The target is an archaeal ArsR family transcriptional regulator: MAKTLTEPDAERFVIELLRMRGPMTTREIEEIAQKEGKRCPDETVLFLTKLRSKGIIKGEISEERRGWVWSI

The starting binder is an antibody Fv, made of a VH and a VL domain: VH: EVQLVQSGAEVKKPGSSVKVSCKASGYTFRAYGISWVRQAPGQGLEWMGVIARIFGITNYAQKFQGRVTITADESTSTAYMELSSLRSEDTAVYYCARDPNMEQPGPDYWGQGTLVTVSS VL: NFMLTQPHSVSESPGKTVTISCTRSSGDVRLAGVQWYQQRPGSAPTTVIYEDDKRPSGVPDRFSGSIDSSSNSASLTISGLKTEDEADYYCQSFEVKEIIYVFGGGTKLTVL

Backbone model:
């Protein structure tokens, strides 16, 4: 049963994850959040695009990773 | 319980336009894209284009560039495909399908289809 | 852009195995991924394989997908054929950078 993070906690979670692991797909971020019993406050992709629009993270389409890849 | 429900069949004259609607339910509409795919009688599937607003994407197959417009209304969870300057070869069943925004590339849930018949 | 080439038709007896090929004309088939759709007469397509070899919930495990990098192709394999498997099958892939989706021409499977 996943616990929905507040926006500040979810932002910190994503930033720390990307710092520790480098670039990640939306699915990889979701999988790690799920394993830790955590959930972003909205759909993961919507939350990530919100962070991207604020300039907090970068997002880039990747053929090799088959989708959008998020990074610091 | 993802559902995509399309508007009803249409009969159109050459040179006119058609606008097909696709109402989505059972998921967060704005988190996903919508692709449009058509199928002429006895023929294969032909991708027309996609809209994925969260990434600012609206792309059309080159064959339809200039004639097709795909839009979405997030407040009603409805996507639209408008095809102009209709010809007889545009007679087809038009499908909308949910597009998972490159995480699962390609359509995953399909509408029931809308028959558009173009005849004089 | 690229093309996906499928055989026009295949046939096989109930209980047997059939393989439907999907050859990509340019670009590496491994990089973009391949989906497979089943379309029964009068119905919308439904996904039977996504991301090369994954099955959606409710799709029996007798449906499997694979990639052959040496021939730049994907394959849909249906084992233990049933008469209900008689349908048209389409592969689909895309170019990520241009966001252009391509369907194969389709394969009519007849179960004799």
């Amino acid at each position: 049963m996943a616990k929905t993070l507040t926006e500040p906690d979810a932002e910190r979670f994503v930033i720390e994850l990307l710092r520790m692991r480098g670039p990640m797909t939306t699915r990889e971020i979701e999988e790690i959040a799920q394993k830790e019993g955590k959930r972003c406050p909205d759909e993961t992709v919507l939350f990530l695009t919100k962070l991207r629009s604020k300039g907090i993270i970068k997002g880039e389409i990747s053929e090799e990773r088959r989708g959008w890849v998020w990074s610091i | 319980e993802v559902q995509l429900v399309q508007s009803g069949a249409e009969v159109k004259k050459p040179g006119s336009s058609v606008k097909v609607s696709c109402k989505a339910s059972g998921y967060t509409f704005r988190a996903y894209g919508i692709s449009w795919v058509r199928q002429a009688p006895g023929q294969g599937l032909e991708w027309m284009g996609v809209i994925a607003r969260i990434f600012g994407i609206t792309n059309y197959a080159q064959k339809f560039q200039g004639r097709v417009t795909i839009t979405a209304d997030e407040s009603t969870s409805t996507a639209y495909m408008e095809l102009s300057s209709l010809r007889s070869e545009d007679t087809a069943v038009y499908y909308c399908a949910r597009d998972p925004n490159m995480e699962q590339p390609g359509p995953d849930y399909w509408g029931q289809g809308t028959l558009v018949t173009v005849s004089s | 852009n690229f093309m996906l080439t499928q055989p026009h038709s295949v046939s096989e007896s109930p209980g047997k195995t059939v393989t439907i090929s999907c050859t990509r004309s340019s670009g590496d088939v491994r990089l973009a991924g391949v989906q497979w759709y089943q379309q029964r007469p009068g119905s919308a397509p439904t996904t039977v394989i996504y991301e090369d070899d994954k099955r959606p919930s409710g799709v029996p495990d007798r449906f499997s997908g694979s990639i052959d990098s040496s021939s730049n192709s994907a394959s849909l394999t249906i084992s233990g054929l049933k008469t209900e498997d008689e349908a048209d099958y389409y592969c689909q892939s895309f170019e990520v950078k241009e966001i252009i989706y391509v369907f194969g021409g389709g394969t009519k499977l007849t179960v004799l």

Residues are numbered sequentially along each chain, with no antibody numbering scheme, and binder residues carry the label VH or VL. Nothing here has been measured: the structures and all effects on binding come from computation.

The site on the target has a largely nonpolar patch, formed by helical residues Val45, Leu46 and Thr49 and strand residues Ile61, Trp68 and Trp70. Its charged groups include Arg27 on a helix, Arg66 on a strand, and Asp42, Glu43 and Glu63 in loops. In the starting model, CDR-H1 lies against Asp42 and Glu43, CDR-H2 covers much of the nonpolar patch, and CDR-H3 reaches Thr26, Ile61 and Gly67. The VL loops face the arginines and Glu63. Each round tests one mutation against the parent sequence, meaning the best design so far.

The first round makes VL D52Y in CDR-L2, where the aspartate forms a salt bridge with target Arg66. The variant is expected to be a weaker binder, and the aspartate stays. The model cannot place this complex reliably, so the tyrosine's contacts are unknown. A likely cause is that a bulky, neutral ring cannot replace the charge that pairs with the arginine.

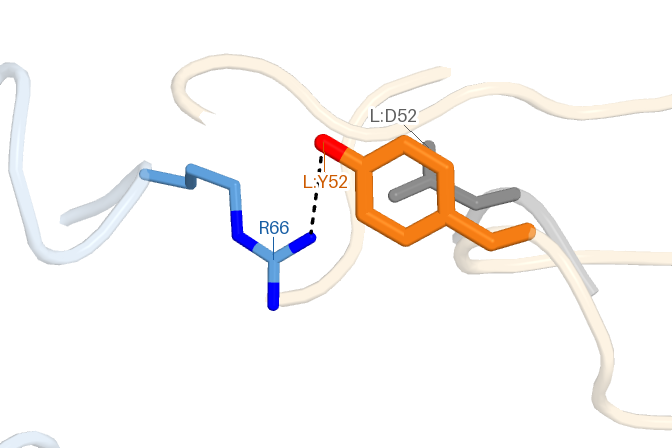
VL D52Y beside target Arg66, with the old side chain in gray, the new one in orange and the target in blue. Each close-up shows one of several predicted models, with close polar atoms joined by dashes; some don't hold up in repeat predictions, and the text doesn't count them.

Round 2 turns to CDR-H2 with VH F55Y. The phenylalanine rests against target Val45, Thr49, Trp68 and Trp70. The prediction is essentially unchanged, and the parent sequence is retained. Tyrosine keeps only the packing with Trp68, while the contacts of VH Glu103 rearrange and VL Leu31 loses touch with target Glu63. The site appears to tolerate a hydroxyl on the ring, with some adjustment elsewhere.

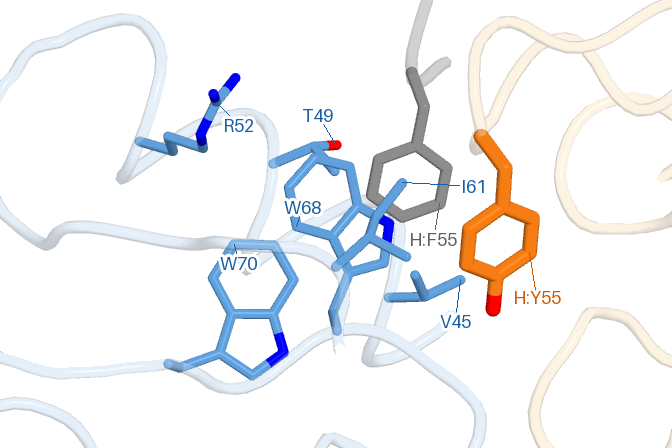
VH F55Y among target Val45, Thr49, Trp68 and Trp70.

In round 3, VL G33D adds a side chain to a CDR-L1 glycine that only grazes target Arg66. This variant comes out behind in the prediction and is set aside. Its modelled structure is too uncertain to interpret. An acid near an arginine might seem attractive, but there may be no room for it here, or the loop may depend on the backbone freedom of glycine.

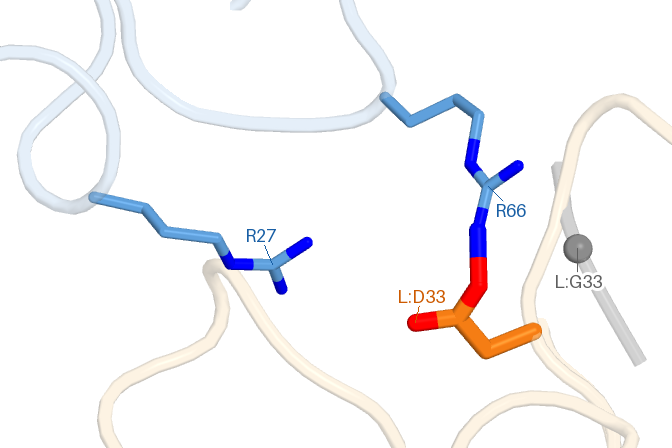
VL G33D with target Arg27 and Arg66.

Round 4 tests VH F55T, putting a small polar residue in place of the ring that lies against target Val45, Thr49 and both tryptophans. A much weaker binder is expected, so phenylalanine remains. No dependable binding arrangement emerges. Threonine is probably too short to span the helix and strand surfaces that the ring covers.

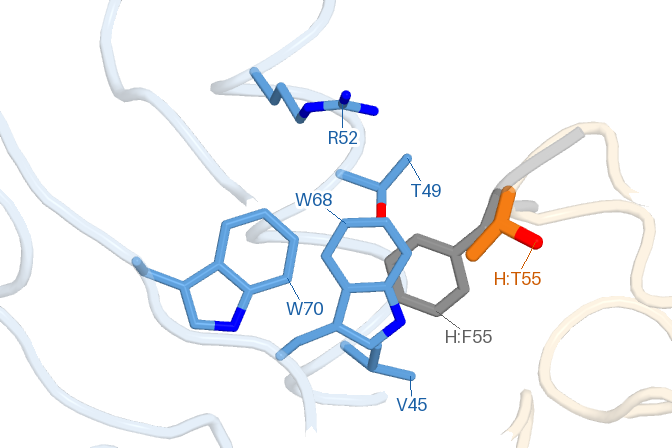
VH F55T with target Val45, Thr49, Trp68 and Trp70.

The mutation in round 5 is VH R30P, in CDR-H1. The arginine makes a salt bridge with target Asp42 and leans on Leu46. Variant and parent sequence come out about level in the prediction, and proline is not adopted. It has no salt bridge and only brushes Leu46, while VH Glu103 gains a hydrogen bond to the backbone of target Trp68. Either the Asp42 pairing contributes little, or other changes offset its loss.

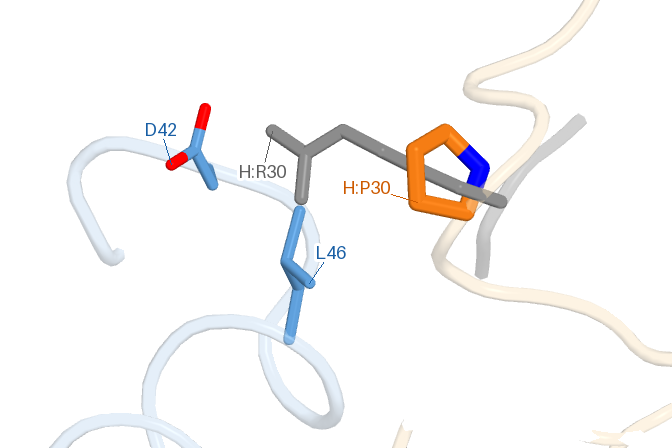
VH R30P near target Asp42 and Leu46.

Round 6 removes a charge from CDR-H3 with VH E103Q. The glutamate packs against target Thr26, hydrogen bonds to it, and also makes a backbone hydrogen bond with Arg27. Predicted binding hardly moves, and the parent sequence stands. Glutamine makes only glancing contact with target Thr26, Arg66, Gly67 and Trp68. The glutamate's bonds may be worth little overall, as often happens when polar groups can bond equally well to water.

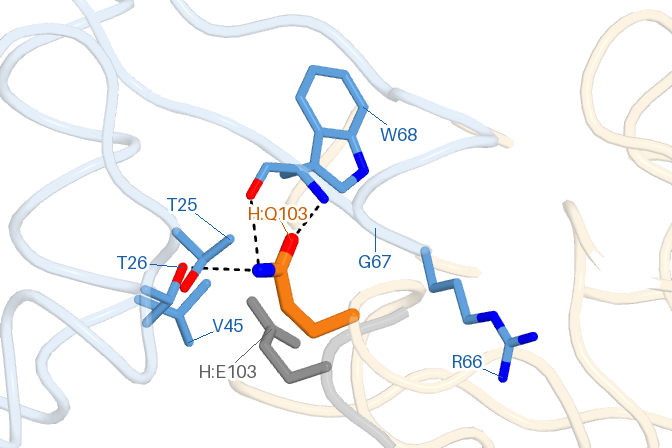
VH E103Q with target Thr26, Arg66, Gly67 and Trp68.

Round 7 introduces VH A31M, at a CDR-H1 alanine that sits against target Glu43 and Leu46. The prediction puts methionine behind, and it is dropped. The model gives no trustworthy picture of the new contacts. Since a methyl group already reaches the target, a longer side chain plausibly crowds the interface.

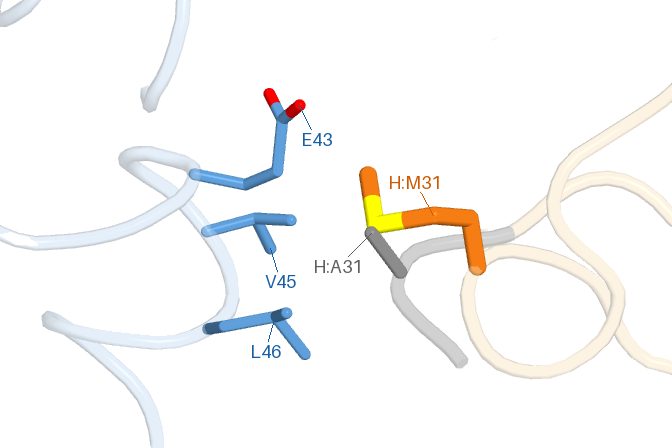
VH A31M beside target Glu43, Val45 and Leu46.

In round 8, VH E103D keeps the charge but shortens the residue that contacts target Thr26 and Arg27. The variant is expected to bind about as well as the parent sequence, which is kept. Aspartate preserves the backbone hydrogen bond with Arg27 and gives up Thr26. Together with the glutamine result, this suggests that the Thr26 contact is dispensable.

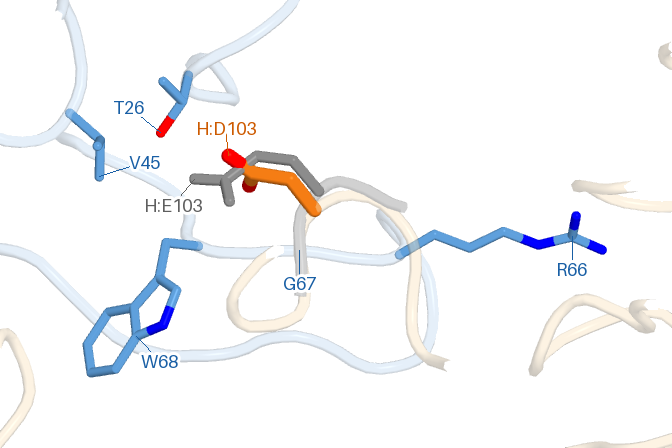
VH E103D with target Thr26, Arg66, Gly67 and Trp68.

Round 9 makes VH I54V, trimming one carbon from a CDR-H2 residue that touches target Val45 and Leu46. Valine comes out ahead in the prediction and enters the parent sequence. It holds both contacts and also packs against target Thr49. The smaller branched side chain may let the loop settle more closely on the helix, which would explain how removing an atom adds a contact.

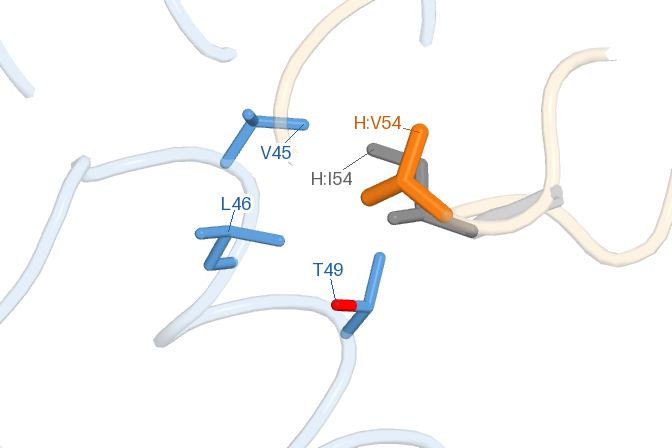
VH I54V against target Val45, Leu46 and Thr49.

Round 10 moves to CDR-L3 with VL V96R. The valine lies against target Ile61 and Glu63. This variant is expected to be a stronger binder, and the mutation is carried forward alongside VH I54V. Arginine keeps the packing, extends it to target Arg66, and adds a salt bridge and a backbone hydrogen bond with Glu63. Its aliphatic stem probably does the work of valine while its charged tip pairs with the acid, outweighing any repulsion from nearby Arg66.

Changes elsewhere may contribute too. Target Trp68 gains a backbone hydrogen bond with VH Asn101 and packing from VH Glu103. Meanwhile VH Glu103 loses its bond with target Arg27, and VL Leu31 leaves Glu63.

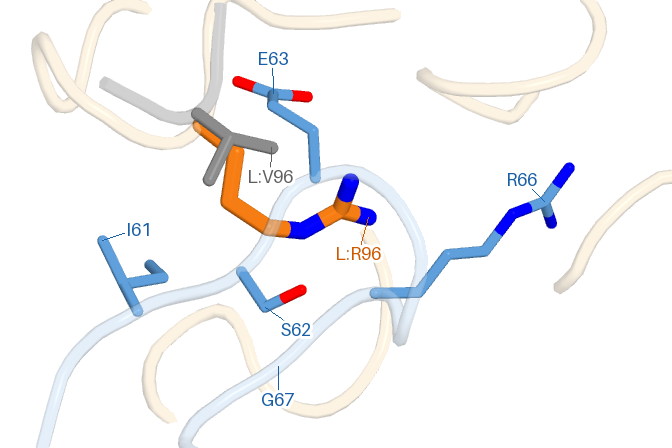
VL V96R with target Ile61, Glu63 and Arg66.

Round 11 tries VL K54R, at a CDR-L2 lysine whose positive charge lies close to that of target Arg27. The prediction shows no real difference, so lysine stays. The new arginine makes no persistent contact with the target. Separating the like charges brings no evident benefit, which suggests that their repulsion is mild.

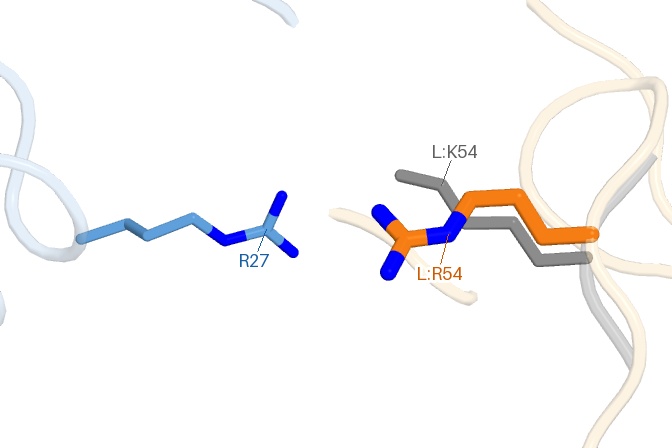
VL K54R and target Arg27.

In round 12, VH F55E places an acid where the ring meets target Val45, Thr49, Trp68 and Trp70. The variant falls far behind in the prediction and is discarded. Glutamate touches Trp68 and hydrogen bonds to it, but loses the ring's other partners. VH Val54 also comes away from target Leu46 and Thr49, and VH Ile57 loses a contact with Trp68. Burying a charge on this surface is probably costly enough to loosen the surrounding loop.

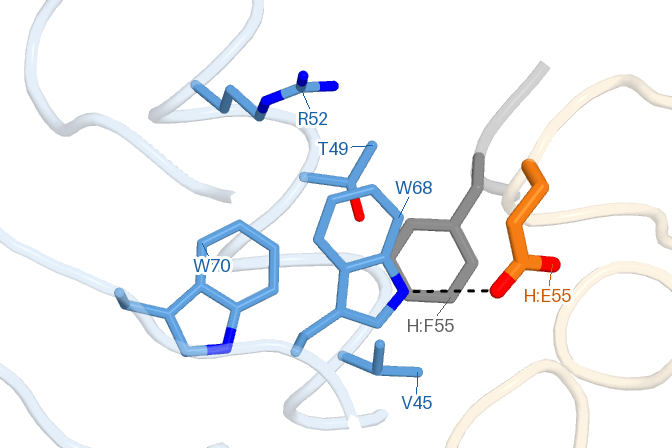
VH F55E among target Val45, Thr49, Trp68 and Trp70.

Round 13 tests VH F55L, which offers a nonpolar but aliphatic side chain to the same target Val45, Thr49 and tryptophans. It is expected to be a weaker binder and is not kept. Leucine still reaches Trp68 and Trp70 but no longer packs on the helix. Its penalty is smaller than those of threonine and glutamate, so hydrophobicity seems to supply part of what this position needs.

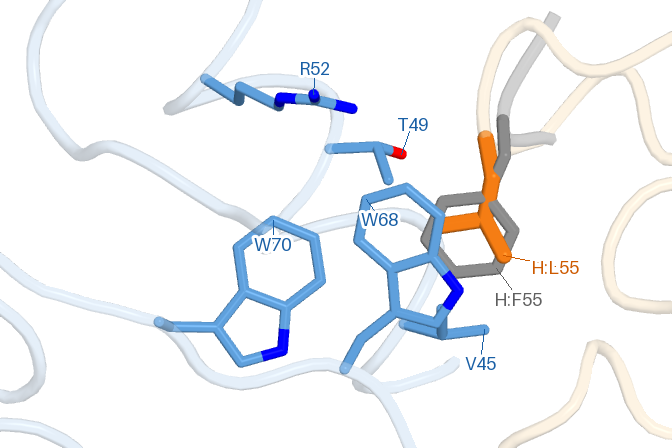
VH F55L with target Val45, Thr49, Trp68 and Trp70.

With VL D52E, round 14 lengthens the acid that pairs with target Arg66. The computed result is a near tie, and aspartate remains in the parent sequence. Glutamate forms the same salt bridge, and VL Arg96 no longer has its charge close to Arg66. Set beside the tyrosine of round 1, this implies that negative charge matters more here than exact length.

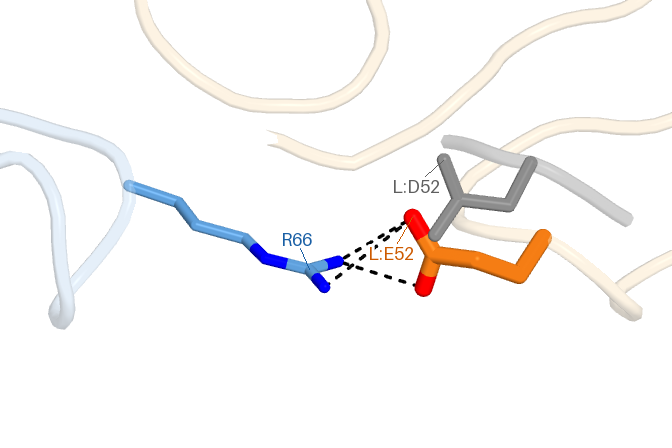
VL D52E beside target Arg66.

Round 15 makes VH F55R, exchanging the ring that packs on target Val45, Thr49, Trp68 and Trp70 for a long, positive side chain. The model predicts a far weaker binder, and phenylalanine is retained. Arginine merely skims target Ile61 and Trp68, and VH Val54 and VH Ile57 lose the same contacts as with glutamate. Neither charge appears to suit the patch. Contacts alone do not explain why tyrosine fares better than leucine, but a preference for a neutral aromatic ring fits all the variants.

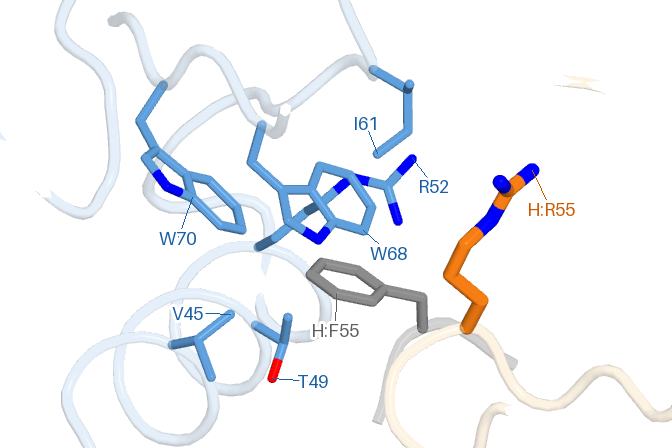
VH F55R with target Val45, Thr49, Ile61, Trp68 and Trp70.

Round 16 examines VL E51D, shortening a CDR-L2 glutamate that forms a salt bridge with target Arg27. The variant comes out ahead in the prediction and becomes the parent sequence. Aspartate switches partners, joining VL Asp52 on target Arg66. VH Met102 gains packing with target Trp68, VH Glu103 loses its hydrogen bond to Thr26, and VL Lys54 is no longer close to Arg27. The benefit plausibly comes from gathering negative charge around Arg66, perhaps helped by the closer fit of CDR-H3 on Trp68.

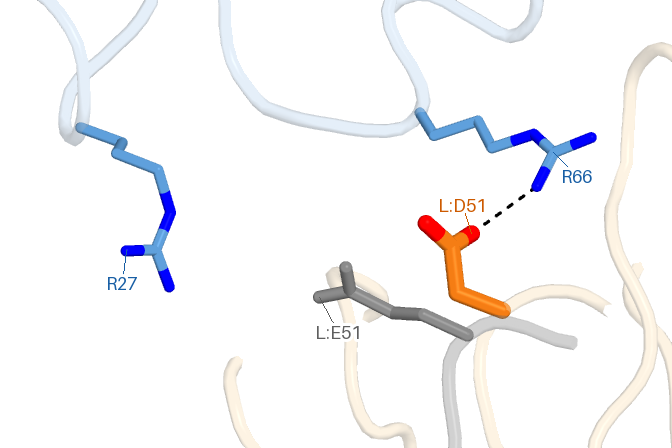
VL E51D with target Arg27 and Arg66.

In round 17, VH R30W replaces the arginine that pairs with target Asp42 and rests on Leu46. This is expected to be a much weaker binder, so arginine stays. Tryptophan keeps the Leu46 contact and loses the salt bridge. That loss is an incomplete explanation, because proline also gives up the bridge with no clear penalty, although in an earlier parent sequence. The bulky indole may be hard to accommodate, but the contacts do not settle the matter.

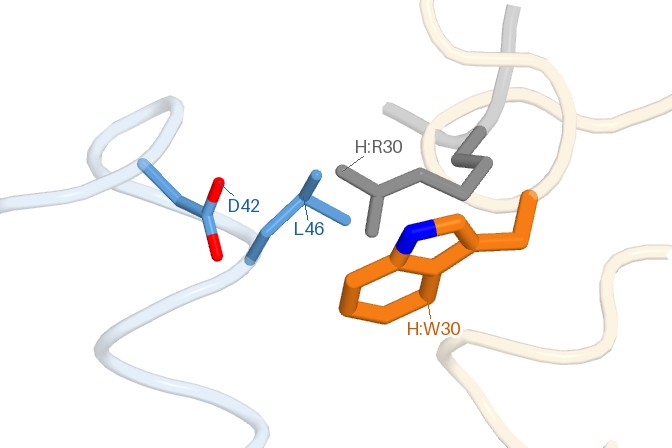
VH R30W near target Asp42 and Leu46.

Round 18 reverses a charge in CDR-L3 with VL E95R, at a glutamate that has only marginal contact with target Glu63. Predicted binding is about the same, and the mutation is left out. Arginine is just as peripheral and forms no salt bridge. Unlike its neighbor VL Arg96, it seems poorly placed to use the complementary charge.

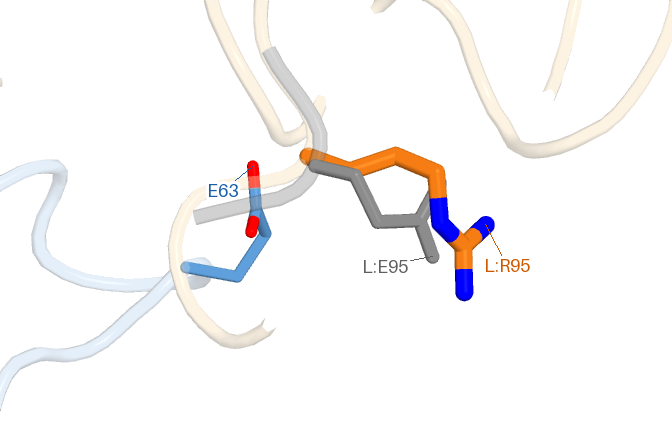
VL E95R and target Glu63.

The best design overall carries VH I54V, VL E51D and VL V96R. Its interface is modelled with confidence, and it is expected to be a much stronger binder than the starting Fv.

Its sequence is: VH: EVQLVQSGAEVKKPGSSVKVSCKASGYTFRAYGISWVRQAPGQGLEWMGVIARVFGITNYAQKFQGRVTITADESTSTAYMELSSLRSEDTAVYYCARDPNMEQPGPDYWGQGTLVTVSS VL: NFMLTQPHSVSESPGKTVTISCTRSSGDVRLAGVQWYQQRPGSAPTTVIYDDDKRPSGVPDRFSGSIDSSSNSASLTISGLKTEDEADYYCQSFERKEIIYVFGGGTKLTVL

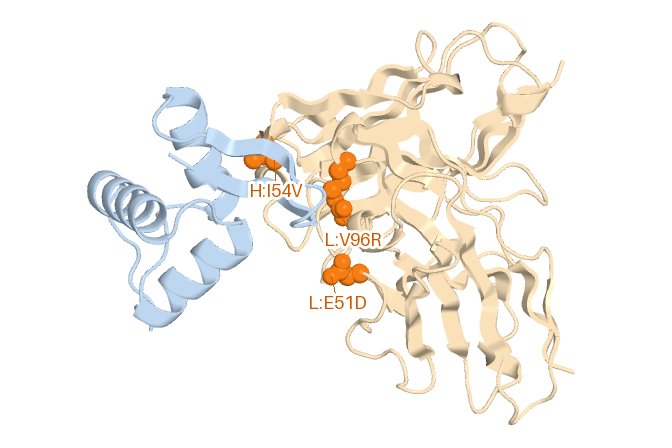
The whole final complex, with the target in pale blue, the binder in pale orange and the side chains that differ from the start as orange spheres.

Against this target, the predictions favor a neutral aromatic ring at VH 55, where phenylalanine spans target Val45, Thr49, Trp68 and Trp70 and tyrosine is tolerated. They prefer compact residues against the helix, with valine at VH 54 and alanine at VH 31. On the charged side of the site, they favor aspartate at VL 51 and either acid at VL 52 to meet target Arg66, and arginine at VL 96 to pack on Ile61 while pairing with Glu63. CDR-H3 adds modelled contacts around target Trp68, although VH 103 accepts similar polar residues, and arginine at VL 54 or VL 95 makes little difference.

The changes that the predictions disfavor are charged, small polar or aliphatic residues at VH 55, a neutral ring in place of the acid at VL 52, and extra bulk in the form of tryptophan at VH 30, methionine at VH 31 or aspartate at VL 33.